The target was a bacterial thioesterase.

Target sequence: MDAFGHINNTVYFRYFENIRMAYFEKTSVNEHKNATQIGPILASTQCQFRAPLTYPDHIHIGTRIKELENIEQGEKRFTMEYAVFSEQQDCIAAKGEGLIVYYNYNEGKSCAIPESILAAFKNL

Starting nanobody, numbered sequentially along the chain: QVQLQESGGGLVQAGGSLRLSCAASGNISSIYFMGWYRQAPGKEREFVAGIALGSELYADSVKGRFTISRDNAKNTVYLQMNSLKPEDTAVYYCAAARAGSEVAYWGQGTQVTVSS

Computed backbone of the complex, before any changes:
Amino acid sequence: MDAFGHINNTVYFRYFENIRMAYFEKTSVNEHKNATQIGPILASTQCQFRAPLTYPDHIHIGTRIKELENIEQGEKRFTMEYAVFSEQQDCIAAKGEGLIVYYNYNEGKSCAIPESILAAFKNL
Amino acid sequence: QVQLQESGGGLVQAGGSLRLSCAASGNISSIYFMGWYRQAPGKEREFVAGIALGSELYADSVKGRFTISRDNAKNTVYLQMNSLKPEDTAVYYCAAARAGSEVAYWGQGTQVTVSS
């Protein structure tokens, strides 16, 4: 995408996907899914655009699991929060959320977050 | 209102290390970003490192040398500065922002001086 003076709103969802994949790699979600066919699906996502991004800039994306301390074993769902930080503007230029549902691809239905994965989230 | 208090600055030889601390108090429930900026004499203030939500952010000039961390129980962020160079000499400011806003909260600053 050409970022010279023009930002397509869909670019923010690409930023969110990138940081989410890095989070899942760091917590072995991707490795576990490859071994078991049990893994996360993005069920819904949203972005609030606060300030336009313009070139040149250095942007950073932050993420966390919302209320992670309250997620108990047996839970099937969690929400990730996202923030887009612009160095040029010294601001949070966008924020968003994504609802993640754990899914068993072999059975074709939702399932509980694996205990090892929930532990990895909480130990991160 | 959010109040930010820095500590840990000082004088150090090139190649040395320092650890800065910034404690936040007040109405901190919606802070999305906490981090560090620096300003050298005659230059604009620049971003150094921060934590946005749960992610560590670094300016290119400090990657691999500086590490940011957070103690959630104390609402404190730390900047571990290793392999310090004379060009790291600056006043370091703790900074914070709420969701969807500019960085609006600043500490008073702490001087870091790196001698050759």

All structures and outcomes described here are computed predictions, unverified by measurement.

## Step 1

The affinity of the nanobody variant Tyr32→Met + Leu53→Met + Gly54→Tyr was estimated to be far lower than that of the starting design, which remained the reference. Originally, binder Tyr32 in CDR1 lay against target Lys95, while Leu53 in CDR2 covered target strand residues Gly62–Arg64 and Glu81–Ala83. Binder Gly54 formed a backbone hydrogen bond with target Thr63. The variant could not be placed reliably, so its contacts offered no explanation.

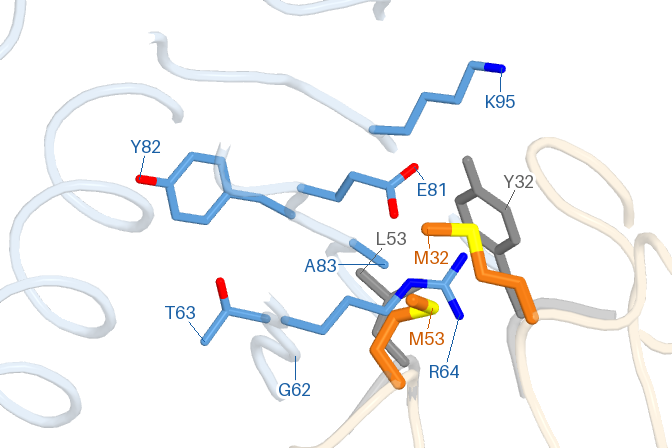
Leu53→Met and Tyr32→Met overlaid on the earlier design's pose near target Gly62–Arg64, Glu81–Ala83 and Lys95, with old side chains gray, new ones orange and target residues blue. Dashes in these pictures mark polar contacts in a single prediction; only those that persist from model to model count as bonds in the text.

## Step 2

The binder received Tyr32→Trp + Leu57→Phe, and predicted binding improved. Trp32 kept the contact with target Lys95 and extended to Glu81 and Ala83, plausibly because its larger ring covered more of the sheet. In CDR2, Phe57 met target His60 and Phe85 as leucine had, now offering an aromatic partner to both rings. Both substitutions entered the reference.

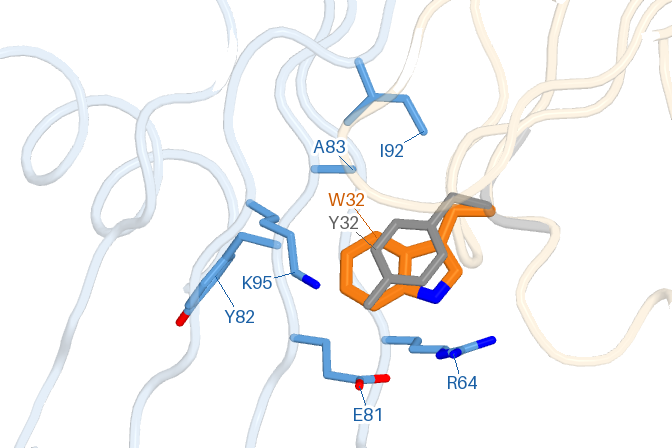
Tyr32→Trp with target Glu81, Ala83 and Lys95.

## Step 3

Phe33→Met + Ser101→Val + Glu102→Ile was predicted to be unfavorable for binding and was dropped. Binder Phe33 had touched target Phe85 and Ile92, whereas methionine reached only Phe85. In CDR3, Val101 preserved the backbone hydrogen bond to target Ile92, and Ile102 settled against target Cys91, which glutamate had only grazed. Losing the ring at position 33 may have outweighed that gain.

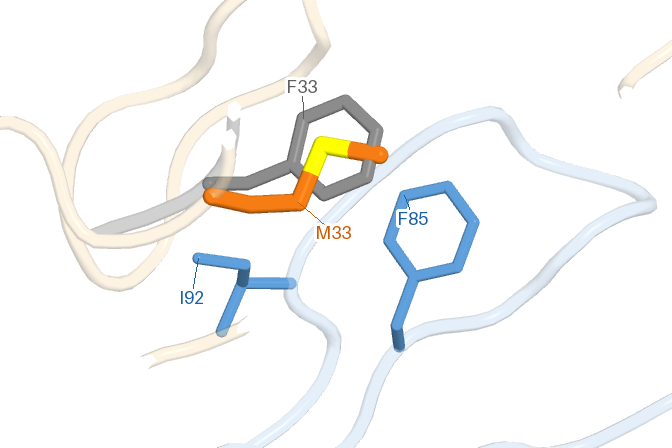
Phe33→Met with target Phe85 and Ile92.

## Step 4

Relative to the reference, Leu53→Trp + Ala59→Arg + Arg98→Val + Gly100→Asp made the modelled interaction much weaker. No dependable pose emerged, and the set was discarded. Binder Ala59 and Arg98 had been peripheral, but Gly100 had hydrogen-bonded through its backbone to target Arg50, and Leu53 had rested across two target strands. Tryptophan may have been too bulky there, though the cause remained unresolved.

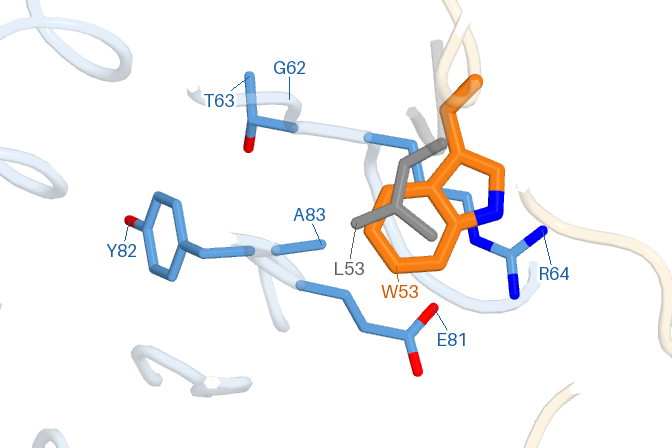
Leu53→Trp with target Gly62–Arg64 and Glu81–Ala83.

## Step 5

The affinity of the Gly54→Asp + Gly100→Asn + Ser101→Arg variant was estimated to be close to that of the reference, which was retained. Asp54 kept the backbone bond to target Thr63 and added contact with Arg64. Asn100 lost the bond to target Arg50, while Arg101 bonded to that residue's backbone in place of Ile92's. Binder framework residue Tyr37 switched from target Asp90 to Glu87. These exchanges appeared to cancel out.

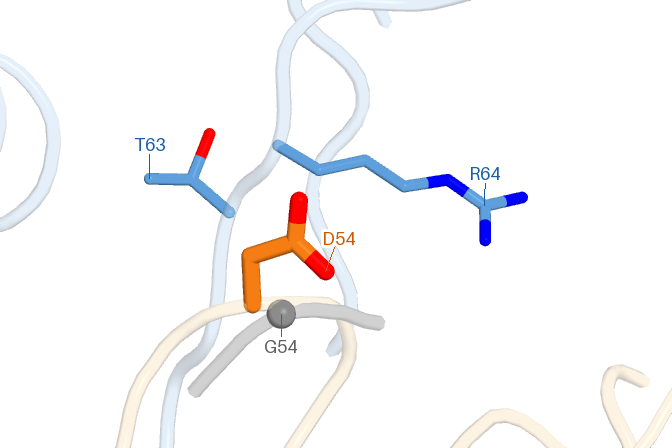
Gly54→Asp with target Thr63 and Arg64.

## Step 6

With Leu53→Ile + Gly100→Ser + Ser101→Arg, predicted binding declined sharply, and the reference stood. Ile53 touched the same target residues as leucine, but neighboring Gly54 lost its backbone bond to target Thr63. Ser100 hydrogen-bonded to target Arg50, while Arg101 gave up the bond to Ile92. Since Arg101 had been tolerated in step 5, one possibility was that isoleucine, which branches close to the backbone, displaced CDR2.

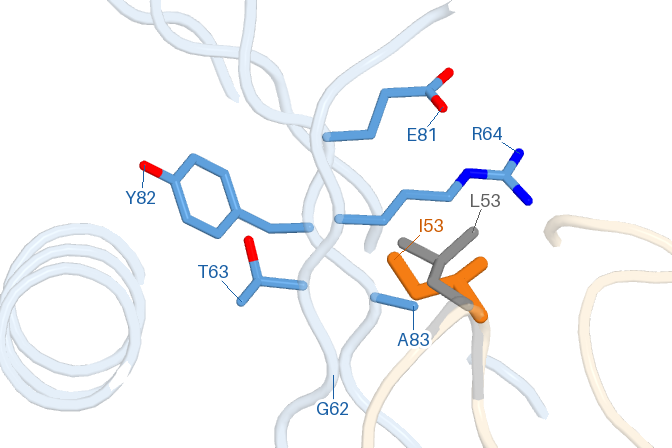
Leu53→Ile with target Gly62–Arg64 and Glu81–Ala83.

## Step 7

The predicted effect of Phe33→Met + Ser55→Met + Phe57→Ile was strongly unfavorable, and none was kept. The complex was too uncertain for new contacts to be assigned. The set removed two binder rings that had lain against target Phe85, along with a small polar residue that had hydrogen-bonded to the backbone of target Thr63. Any of these losses could have contributed.

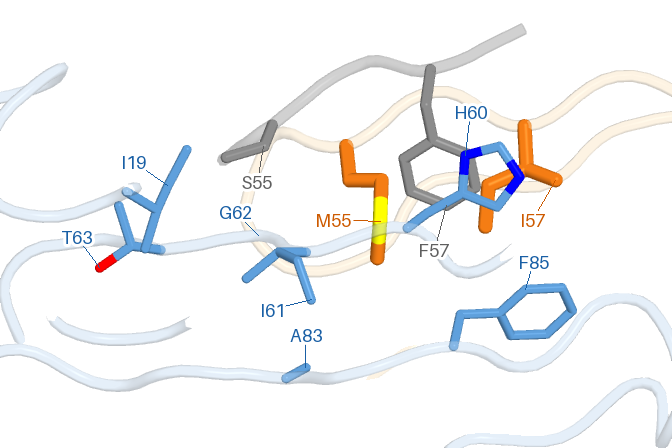
Ser55→Met and Phe57→Ile with target His60–Thr63 and Phe85.

## Step 8

Trp32→Val + Ala59→Tyr weakened the modelled interaction relative to the reference and was not adopted. Val32 touched target Ile92 but left Glu81, Ala83 and Lys95. Tyr59, like alanine, only brushed target Glu87. The smaller side chain at position 32 was therefore the likelier cause.

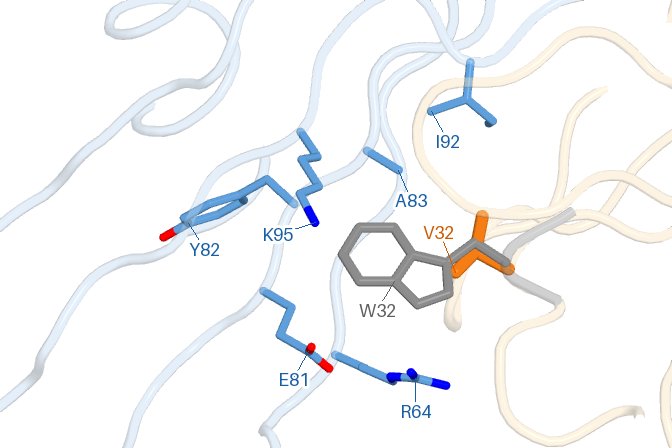
Trp32→Val with target Glu81, Ala83, Ile92 and Lys95.

## Step 9

The affinity of the Ala52→Leu + Gly54→Ile + Ala97→Leu variant was estimated to be higher than that of the reference, which it replaced. Both alanines had made only marginal contact. Leu52 now lay against target Ile61, Gly62, Ala83–Phe85 and Ile92, and Leu97 in CDR3 against Phe85, Cys91 and Ile92. Ile54 kept the backbone bond to target Thr63 while reaching Tyr23, Arg64 and Leu124. Burying this largely nonpolar surface probably outweighed the losses, which included binder Ser101's bond to target Ile92.

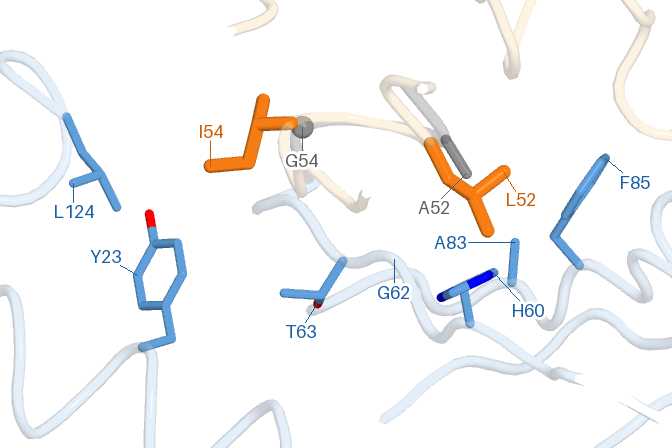
Ala52→Leu and Gly54→Ile with target Tyr23, Gly62, Thr63, Ala83, Phe85 and Leu124.

## Step 10

CDR2 received Leu52→Phe + Leu53→Phe + Ser55→Asn + Phe57→Trp, and predicted binding fell steeply, leaving the reference unchanged. Phe52 kept leucine's partners, and Trp57 added a hydrogen bond to target His60. However, Phe53 lost target Glu81 and Tyr82, and binder positions 54 and 55 both lost their bonds to target Thr63. The larger rings may together have pushed the loop off the strand.

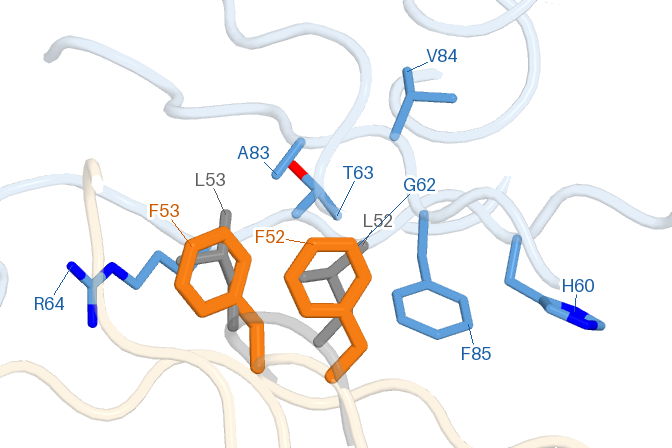
Leu52→Phe and Leu53→Phe with target Gly62–Arg64 and Ala83–Phe85.

## Step 11

Trp32→Leu + Leu53→Ile + Ile54→Trp + Leu97→Ala was predicted to be highly unfavorable for binding and was set aside. Leu32 exchanged tryptophan's partners for target Ile92, and Ile53 lost target Glu81 and Tyr82. Trp54 kept only target Arg64, while Ala97 withdrew from the patch around target Phe85. CDR3 regained backbone bonds to target Ile92 and Asp90, which apparently could not offset so much lost packing.

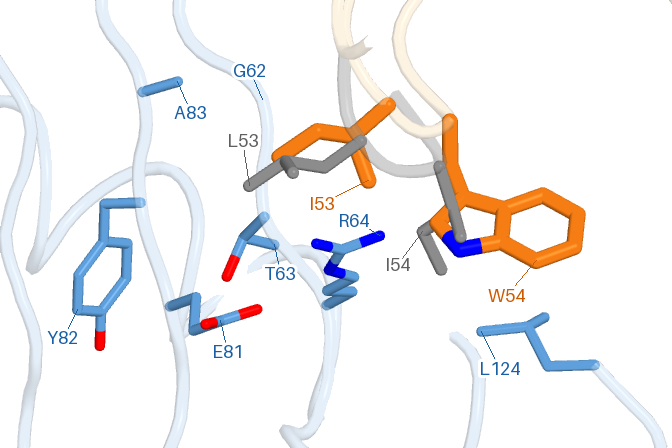
Leu53→Ile and Ile54→Trp with target Gly62–Arg64, Glu81–Ala83 and Leu124.

## Step 12

Relative to the reference, Ser55→Asn + Ala99→Asn + Glu102→Leu + Ala104→Pro made the modelled interaction stronger, and all four were carried forward. Asn55 preserved serine's bond to the target Thr63 backbone and also reached Ile19. Its different behavior in step 10 suggested a dependence on its neighbors. Leu102 lay against target Arg50, Ala51 and Cys91, where glutamate had contributed little. Pro104 added contact with target Asp90, while Asn99 stayed peripheral. The extra packing was a plausible source of the gain.

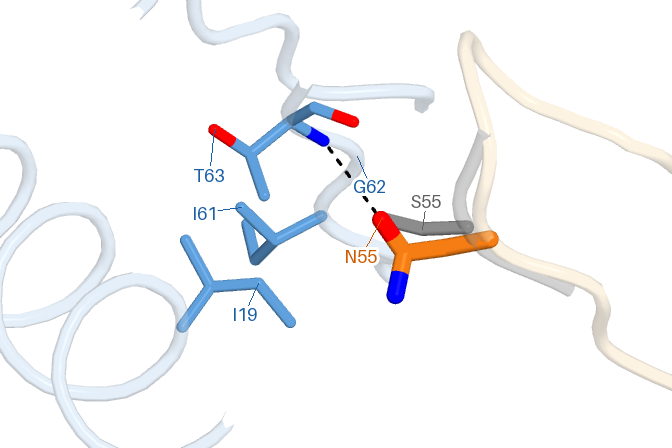
Ser55→Asn with target Ile19, Gly62 and Thr63.

## Step 13

The affinity of the Asn99→Glu + Pro104→Tyr variant was estimated to be lower than that of the reference, which was kept. Glu99 formed a salt bridge with target Lys95, and Tyr104 added a hydrogen bond to the backbone of target Asp90. Meanwhile, binder Leu97 lost target Phe85 and Leu102 lost target Arg50. Polar bonds must compete with water, and these may not have repaid the disturbed CDR3 packing.

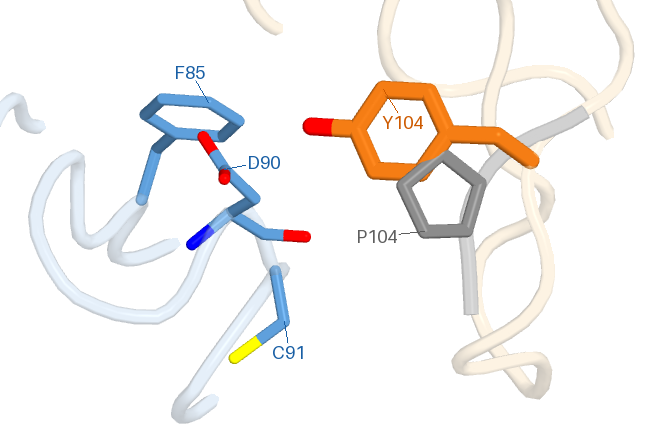
Pro104→Tyr with target Phe85, Asp90 and Cys91.

## Step 14

After Phe33→Arg + Asn55→Val + Gly100→Leu, predicted binding declined, and the reference was again retained. Arg33 hydrogen-bonded to target His60, and Leu100 reached target Gln48, Ala94 and Lys95. Val55, lacking a polar side chain, lost the bond to target Thr63 as well as contact with Ile19. Binder Phe47 and Phe57 both left target Phe85, suggesting that the new charge disturbed this aromatic cluster.

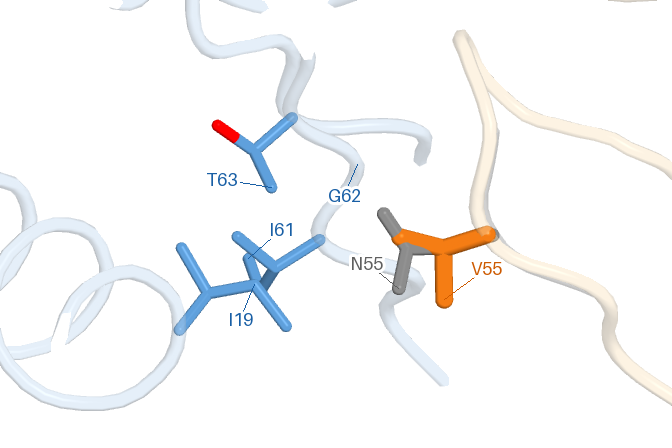
Asn55→Val with target Ile19, Gly62 and Thr63.

## Step 15

The predicted effect of Leu53→Glu + Phe57→Trp + Leu102→Ile was markedly unfavorable, and the set was rejected. Glu53 formed a salt bridge with target Arg64 but lost Glu81 and Tyr82. Trp57 again bonded to target His60, while binder Phe47 lost target Phe85 and Glu87. Ile102 retained only target Cys91. New polar bonds again seemed a poor exchange for packing.

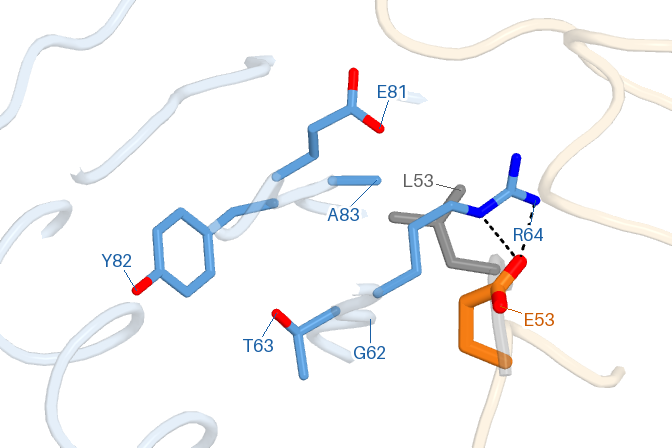
Leu53→Glu with target Gly62–Arg64 and Glu81–Ala83.

## Step 16

Leu52→Pro + Leu53→Lys made the modelled interaction far weaker than that of the reference, and neither was kept. The variant's position on the target was unresolved. Both leucines had been extensively engaged with the target sheet. Proline may have distorted CDR2, and lysine would have brought a positive charge close to target Arg64.

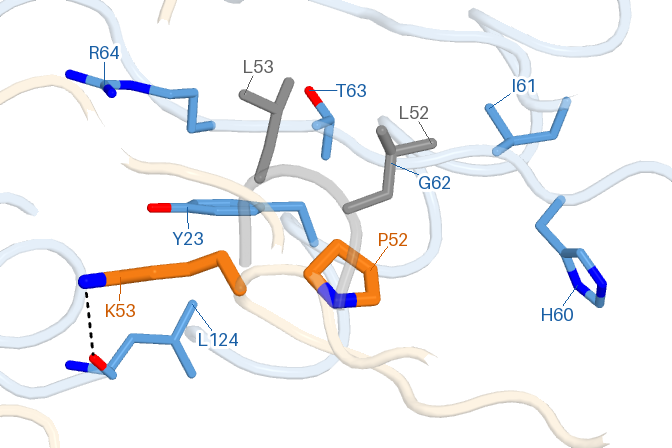
Leu52→Pro and Leu53→Lys with target His60–Arg64.

## Final design and target preferences

The best design was the reference from step 12, combining the substitutions of steps 2, 9 and 12. It was predicted to bind far better than the starting nanobody, with a confidently modelled interface.

Final sequence: QVQLQESGGGLVQAGGSLRLSCAASGNISSIWFMGWYRQAPGKEREFVAGILLINEFYADSVKGRFTISRDNAKNTVYLQMNSLKPEDTAVYYCAALRNGSLVPYWGQGTQVTVSS

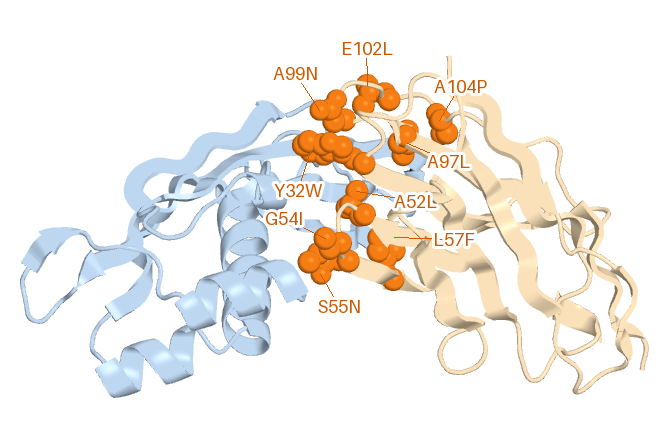
The final complex, with the target pale blue, the binder pale orange and side chains differing from the start shown as orange spheres.

The predictions favored close, largely hydrophobic coverage of the target sheet, centered on CDR2. Binder Leu52 suited the surface around target Ala83, Phe85 and Ile92, with Leu53 beside it over Gly62–Arg64, Glu81 and Tyr82. Every variant that replaced Leu53 fared far worse, although each carried other substitutions. Ile54 reached target Tyr23 and Leu124, and its backbone joined a small polar side chain at position 55 in bonding to target Thr63.

Around this core, the predictions favored tryptophan at binder position 32, against target Glu81, Ala83 and Lys95, and phenylalanines at 33, 47 and 57 around target Phe85. In CDR3, leucines at 97 and 102 flanked target Cys91, while Pro104 and framework Tyr37 met target Asp90. Because substitutions were always grouped, these individual preferences remained inferences.

The predictions disfavored replacing Leu53 or Phe33, shrinking Trp32, crowding CDR2 with larger rings, and gaining salt bridges or hydrogen bonds at the expense of established packing.